Mutating a minibinder against methylated-DNA-(protein)-cysteine S-methyltransferase

The target is methylated-DNA-(protein)-cysteine S-methyltransferase: MDHEFGEPTSTTDRKLCMNDHAPLSPPGADAETRRTAVYLVMSQIPPGKVVSYGELAAMAGLGRAARWVGRLMSQLPDDTSLPWHRVIAAGGRLSLPAGTAAGHEQRMRLRAEGLTIVNDRVDMRRHGWHSTELNG

The starting minibinder is: MSNKEKALEIFIKMVKYLMMMDLSEEEDKRTSELGKELKEVAGKENPEAREYLLDFIKDVLENEEGLGFLTKRFMKDIMKKL

A model of the two together, with the target as the first chain:
């Protein structure tokens, strides 16, 4: 009698589980529309100004989608001209660690644009960017 | 679970955290703890698991289309610290 055996757990299937990560998406918009909206707002952030991931999501019309914006930005192509370094965590915190290549580049580019970084934070009163007032 | 399987699981979890980019301070701490756990499992003291993980990461970096450059940097930084 033949036995049904499952194949051993595939390392390839486990390697690709990152694609199974559900985005934190608002209802009613497809991913391409949301991506385009974020890129448009992001492209307008001036040198010397920063926004939080949550503020960027709100400006792009996505509501509370900070995590989704962060994931989108982690997938930017190598040749992007979008100013990913100007997007930071809430309260002005630089969540990319200073000891990493990405964190180092972000800090270097922000400093070149005139921002002062103290204890992994920037002064959002001085450097925060808004096209409109924040609605709490 | 083997050291190879543990290493891959920890690595994937670290990358998932880092891809969110909008990490809280607590999530930063958790990611740092995962890095220490990864080094315990797949550091220099465990060369078979280390080689397995490094080969996996290199294969992903060479062959996975559509990886963003920041995600690639996160993976490279993890490799560098092993």
């Amino acid at each position: 009698m033949d036995h049904e055996f499952g194949e051993p757990t595939s390392t390839t299937d486990r390697k690709l589980c990152m694609n199974d990560h559900a985005p934190l998406s608002p209802p009613g918009a497809d991913a391409e529309t949301r991506r385009t909206a974020v890129y448009l707002v992001m492209s307008q952030i001036p040198p010397g100004k920063v926004v939080s991931y949550g503020e960027l999501a709100a400006m792009a019309g996505l509501g509370r989608a900070a995590r989704w914006v962060g994931r989108l930005m982690s997938q930017l192509p190598d040749d992007t001209s979008l100013p990913w370094h100007r997007v930071i965590a809430a309260g002005g915190r630089l969540s990319l660690p200073a000891g990493t290549a990405a964190g180092h580049e972000q800090r270097m580019r922000l400093r070149a644009e005139g921002l002062t970084i103290v204890n992994d934070r920037v002064d959002m009163r001085r450097h925060g960017w808004h096209s409109t007032e924040l609605n709490g | 679970m083997s050291n190879k399987e543990k290493a891959l699981e920890i690595f994937i979890k670290m990358v998932k955290y880092l891809m969110m980019m909008d990490l809280s301070e607590e999530e930063d701490k958790r990611t740092s703890e995962l890095g220490k756990e990864l080094k315990e499992v797949a550091g220099k003291e465990n060369p078979e698991a280390r080689e397995y993980l490094l080969d996996f990461i290199k294969d992903v970096l060479e062959n996975e289309e559509g990886l963003g450059f920041l995600t690639k940097r996160f993976m490279k930084d993890i490799m560098k610290k092993l």

All structures and effects on binding described here come from computation, not from measurement.

1. Q: With the starting design as the template, what does L23E/F56D do, placing acids in the binder's first loop and third helix?

A: It is predicted to weaken binding greatly. In the template, L23 hydrogen-bonds through its backbone to target R93, and F56 has no lasting target contact. The mutant cannot be placed reliably on the target, and neither mutation can be blamed separately.

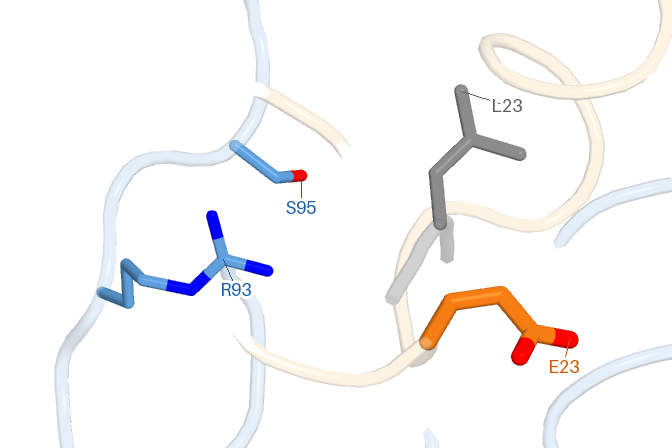
L23E near target R93 and S95, with the old side chain gray, the new one orange and target residues blue. Each close-up shows one of several predicted models, with close polar atoms joined by dashes; the text follows the consensus of the predictions, so the two can differ.

2. Q: What follows from E27T, in the binder's second helix?

A: The mutant is expected to be a much weaker binder. E27 forms a salt bridge with target R67, and with threonine no clear binding mode emerges. A short, neutral side chain probably cannot replace that charge pair.

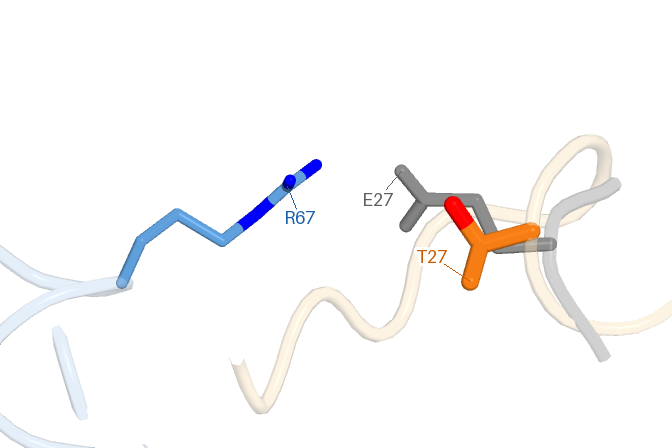
E27T overlaid on the template's pose, beside target R67.

3. Q: How does F74L, in the fourth helix, fare?

A: It is predicted to bind far more weakly. The ring of F74 rests against target L96, whereas the mutant's placement is uncertain. Leucine is hydrophobic too, so the ring's size or flat shape may be what matters.

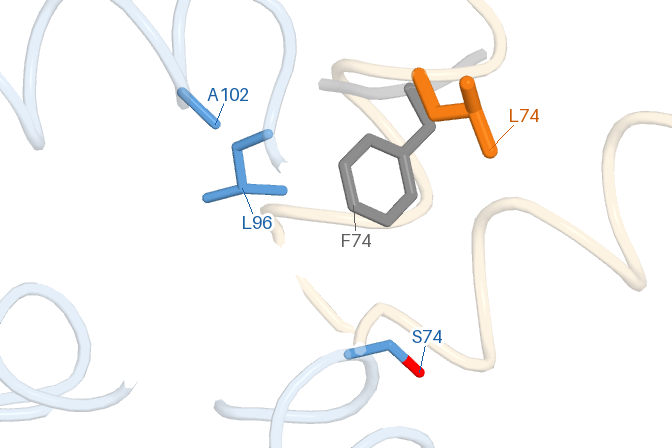
F74L with target S74, L96 and A102.

4. Q: What about F69M, at the start of that helix?

A: This mutation is predicted to weaken binding. F69 makes a backbone-to-backbone hydrogen bond with target L76 and nestles against target L76, D78, T80 and W84. The mutant has no dependable pose, perhaps because flexible methionine fills this site less well than a rigid ring.

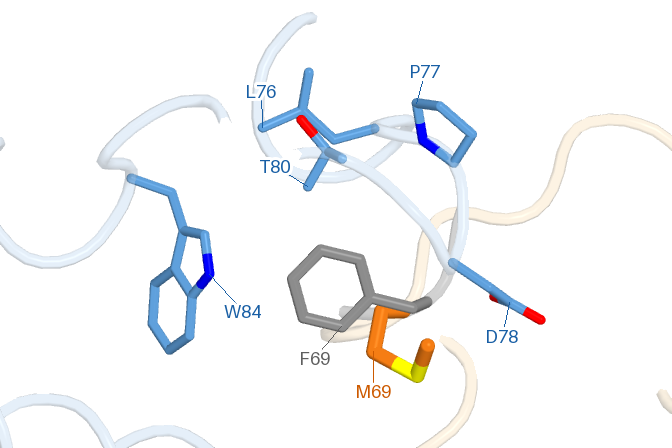
F69M overlaid on the template's pose, among target L76, P77, D78, T80 and W84.

5. Q: What happens with D22Y, in the first loop?

A: Much weaker binding is predicted. D22 lies against target Y53 and makes a backbone hydrogen bond to target R67. No convincing complex forms with tyrosine, whose bulk may not fit where the loop runs so close to the target.

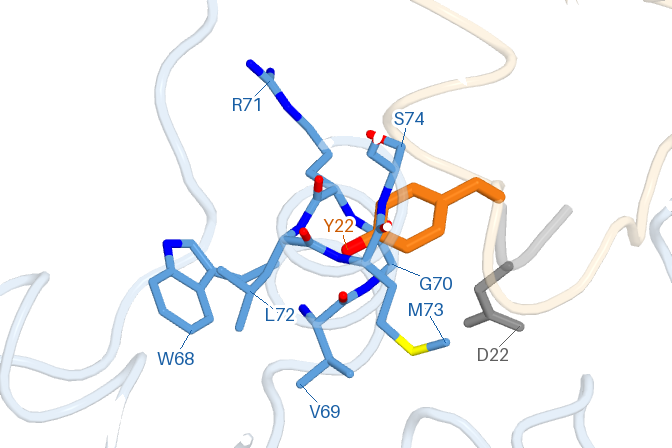
D22Y overlaid on the template's pose, with target residues W68 through S74.

6. Q: How does the fourth helix take M75F?

A: The mutation is predicted to be very harmful. M75 has no consistent contact with the target, so contacts do not explain why the mutant lacks a reliable pose. The ring might disturb the binder's own packing.

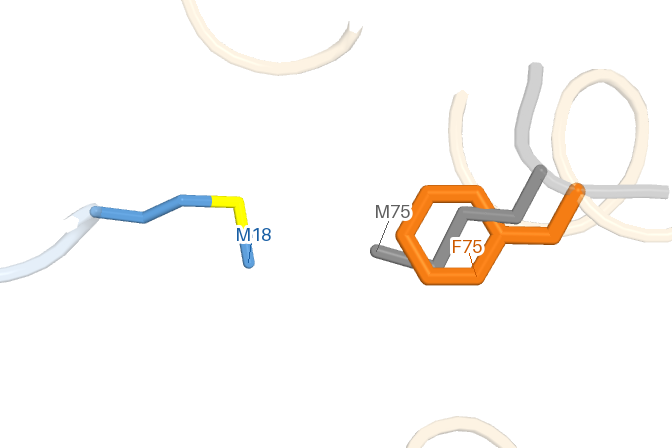
M75F overlaid on the template's pose, with target M18.

7. Q: And L70P, near the start of the same helix?

A: This mutant is predicted to bind much more weakly. L70 sits against target S74 and W84, and with proline the docking becomes uncertain. Proline lacks leucine's reach and a backbone NH, so it could both remove packing and distort the local backbone.

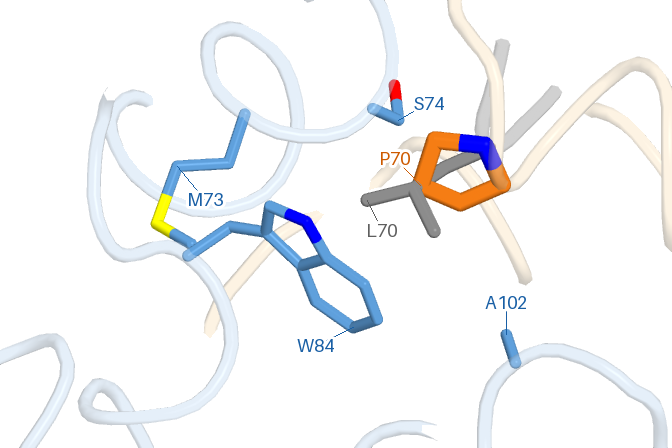
L70P overlaid on the template's pose, with target M73, S74, W84 and A102.

8. Q: What is the effect of D28S, in the second helix?

A: It is predicted to strengthen binding, and the mutant becomes the template. D28 forms a salt bridge with target R93, while serine only grazes target R93 and S95. These contacts do not explain the gain, though a small, neutral residue may ease repulsion among the binder's nearby acids.

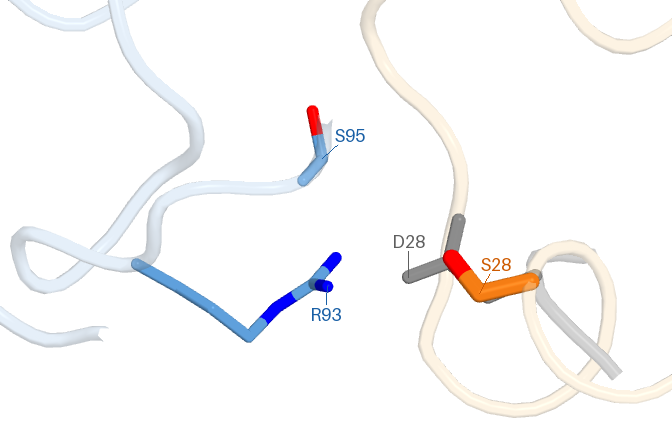
D28S beside target R93 and S95.

9. Q: What does I12V do in the first helix?

A: It is predicted to be harmless, with binding about unchanged, and the template keeps I12. Valine loses isoleucine's contact with target F5, while binder G68 and T71 gain hydrogen bonds to target Q75. Either the changes offset each other or none matters much.

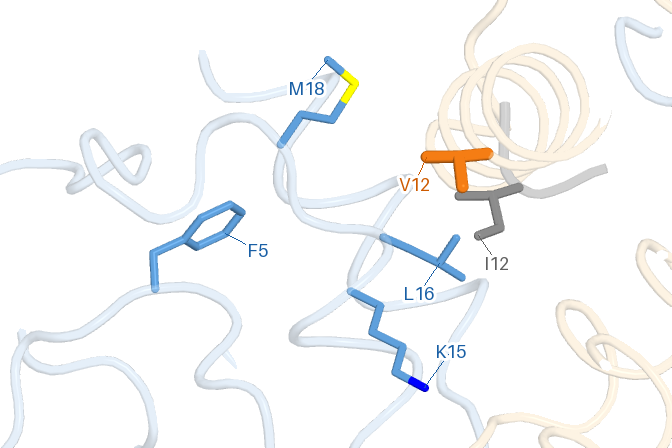
I12V with target F5, K15, L16 and M18.

10. Q: How does the single loop mutation L23D fare?

A: It is expected to give a far weaker binder. L23 has its backbone hydrogen bond to target R93, but the mutant finds no settled position. Aspartate could in principle make the same bond, which suggests that leucine's side chain helps shape the loop.

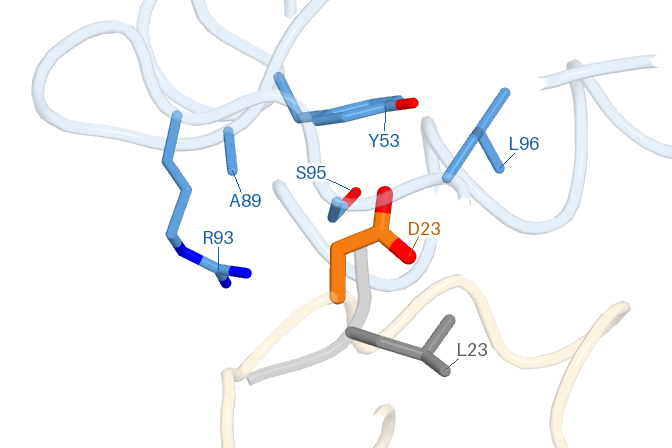
L23D overlaid on the template's pose, with target Y53, A89, R93, S95 and L96.

11. Q: What happens when L8K puts a positive charge on the first helix?

A: The mutant is predicted to bind more tightly and becomes the template, now carrying L8K/D28S. L8 only brushes target F5, and lysine makes no persistent target contact. The benefit may be indirect, perhaps through better charge balance on a helix rich in polar residues.

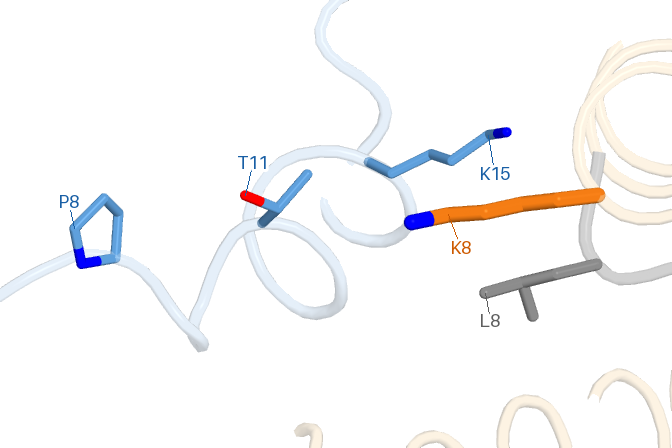
L8K with target P8, T11 and K15.

12. Q: What comes of E25W, at the start of the second helix?

A: Binding is predicted to weaken sharply. E25 lies along target R93 and forms a salt bridge with target R121, while the mutant has no well-defined pose. An acid suits these two arginines, and a bulky, neutral ring presumably cannot stand in for it.

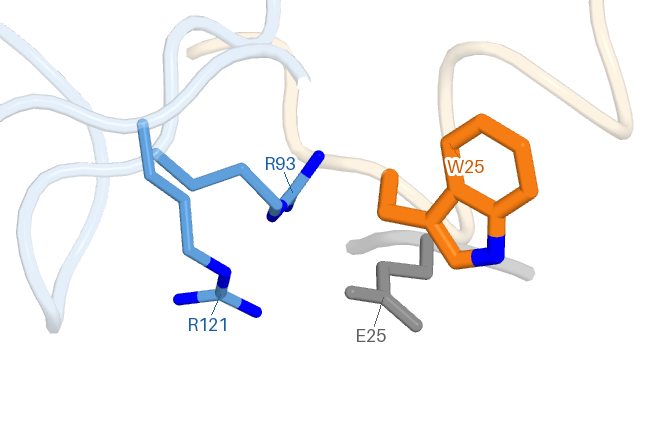
E25W overlaid on the template's pose, beside target R93 and R121.

13. Q: What if E27N places an amide in that helix?

A: It is predicted to be very harmful. The salt bridge to target R67 is lost, along with any reliable placement. Asparagine, like threonine, is shorter than glutamate and uncharged, so the position seems to need charge, reach or both.

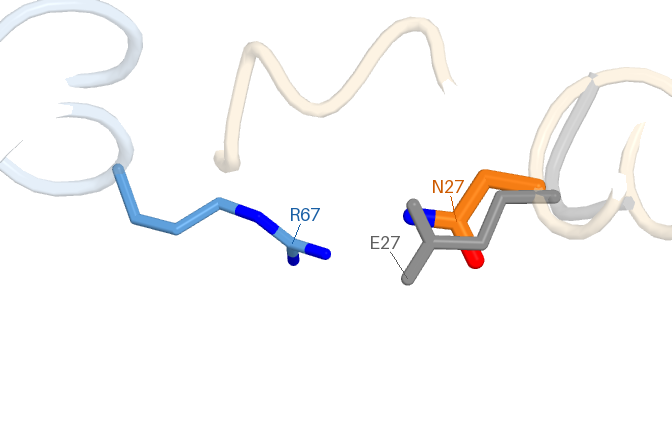
E27N overlaid on the template's pose, beside target R67.

14. Q: How does the first loop respond to L23Q, which is polar but neutral?

A: The mutant is predicted to bind far more weakly. The template's backbone hydrogen bond to target R93 gives way to an uncertain pose. Since glutamine adds no charge, losing the hydrophobic leucine is the likelier problem it shares with aspartate.

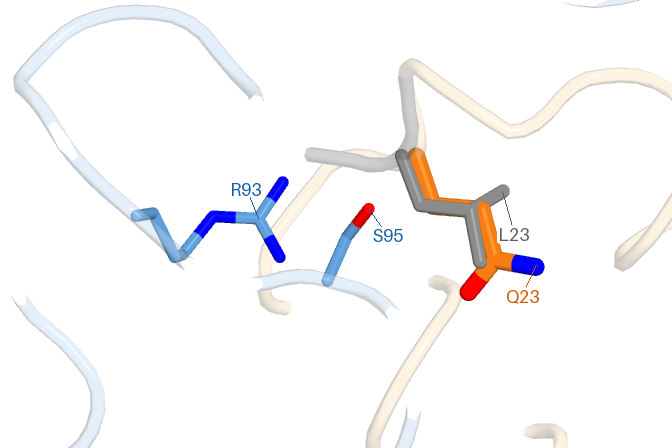
L23Q near target R93 and S95.

15. Q: And the shorter amide, L23N?

A: This is expected to be a weaker binder than the template. N23 keeps the backbone hydrogen bond to target R93 and adds another through its side chain. Binder S24 also bonds to that arginine and binder D22 meets target A66, while binder L70 loses touch with target S74. The added bonds may soften the loss of leucine without repaying it.

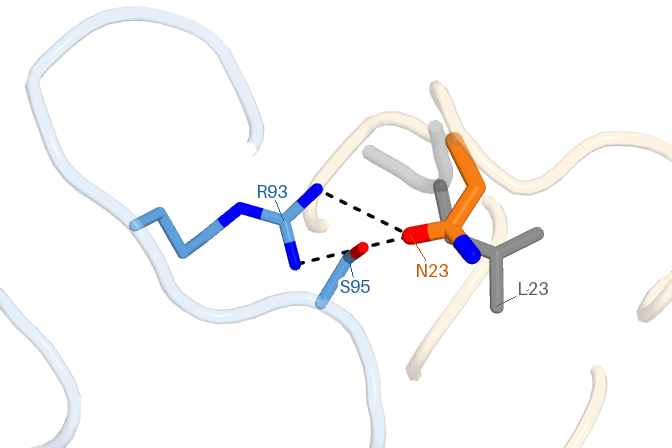
L23N near target R93 and S95.

16. Q: What does F69R do at the start of the fourth helix?

A: It is predicted to weaken binding greatly. Arginine keeps the backbone bond to target L76 and the contact with target D78, but gives up packing against target L76, P77, T80 and W84. It gains a salt bridge with target E105, yet comes close to the like charge of target R109. That seems a poor exchange for the ring's broad packing.

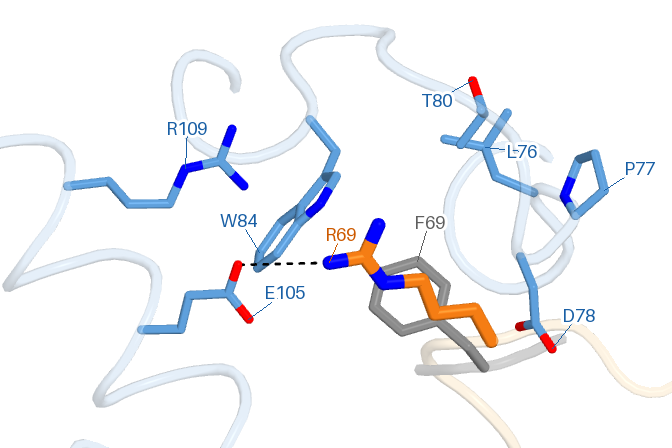
F69R with target L76, P77, D78, T80, W84, E105 and R109.

17. Q: What about D77Q, farther along that helix?

A: Much weaker binding is expected. Like aspartate, glutamine touches target T100 and hydrogen-bonds to the backbone of target A101, and it adds a bond to target G99. The binder shifts, its F74 moving from target L96 to T100 and its L70 leaving target S74. The contacts give no clear cause, though aspartate's shorter length or its charge may matter.

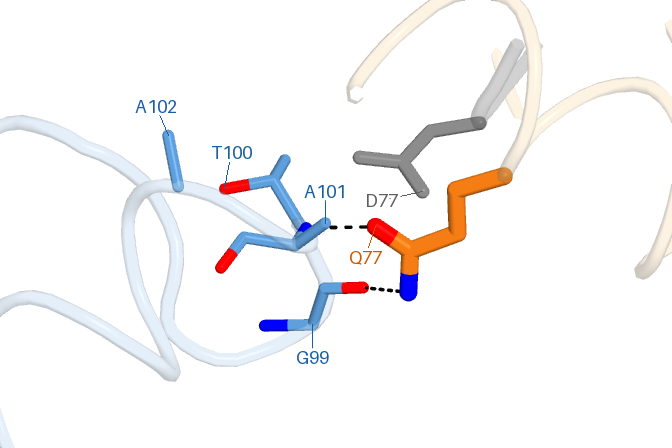
D77Q beside target G99, T100, A101 and A102.

18. Q: What is the result of L18F/F56Y, in the first and third helices?

A: The pair is predicted to be helpful, and the mutant becomes the template. F18 reaches target L96, where L18 has no stable contact, while position 56 has no regular target partner before or after. The binder shifts, and its L70, K72 and F74 lose their contacts with target S74, D78 and L96, respectively. The new ring may more than replace that packing, but neither mutation is tested alone, so the credit belongs to the pair.

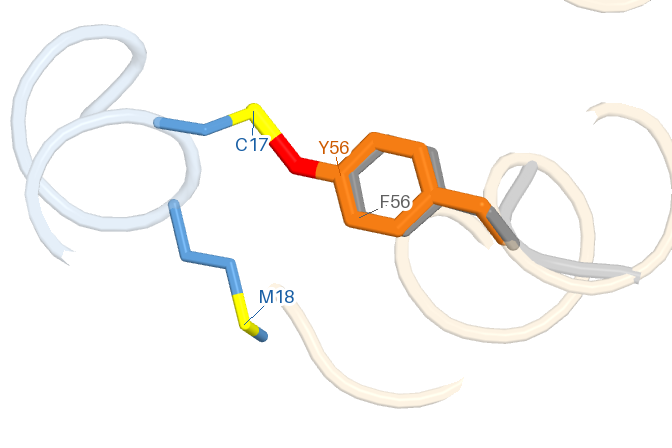
F56Y with target C17 and M18, the previous binder overlaid on the new pose.

The best design overall carries L8K/L18F/D28S/F56Y and is predicted to bind far more tightly than the start, with a confidently modelled interface: MSNKEKAKEIFIKMVKYFMMMDLSEEESKRTSELGKELKEVAGKENPEAREYLLDYIKDVLENEEGLGFLTKRFMKDIMKKL

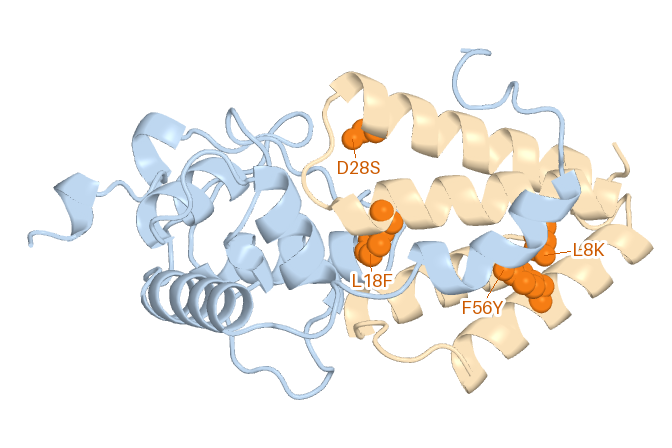
The whole final complex, with the target pale blue, the binder pale orange and the side chains that differ from the start as orange spheres.

What, then, does this target want from a binder? The predictions favor two main contact regions. The first spans binder positions 18 to 28. Here hydrophobic F18, M19, M20 and M21 cover the target surface around Y53, R67, S74 and L96, and the loop supplies backbone hydrogen bonds. Aspartate is favored over a bulky ring at binder position 22, and leucine over every polar residue tried at 23. Binder E25 and E27 are favored as long acids facing target R121 and R67. At binder position 28 the preference is for a small serine, which hydrogen-bonds to target R93 in the final model.

The second region is the binder's fourth helix. The predictions favor an aromatic ring at 69 against target L76 and W84, leucine at 70 beside target W84, a ring at 74, and aspartate at 77 by target T100 and A101. Binder T71 bonds to the backbone of target S74 and binder R73 pairs with target E105, though neither is varied. Outside these regions, lysine is favored at binder position 8, and tyrosine at 56 is supported only together with F18.

The predictions argue against replacing either glutamate with a neutral residue, removing the rings at 69 or 74, and placing proline at 70 or phenylalanine at 75. They also caution against judging a mutation by its polar contacts alone, since a mutant can gain a hydrogen bond or salt bridge and still be predicted to bind more weakly.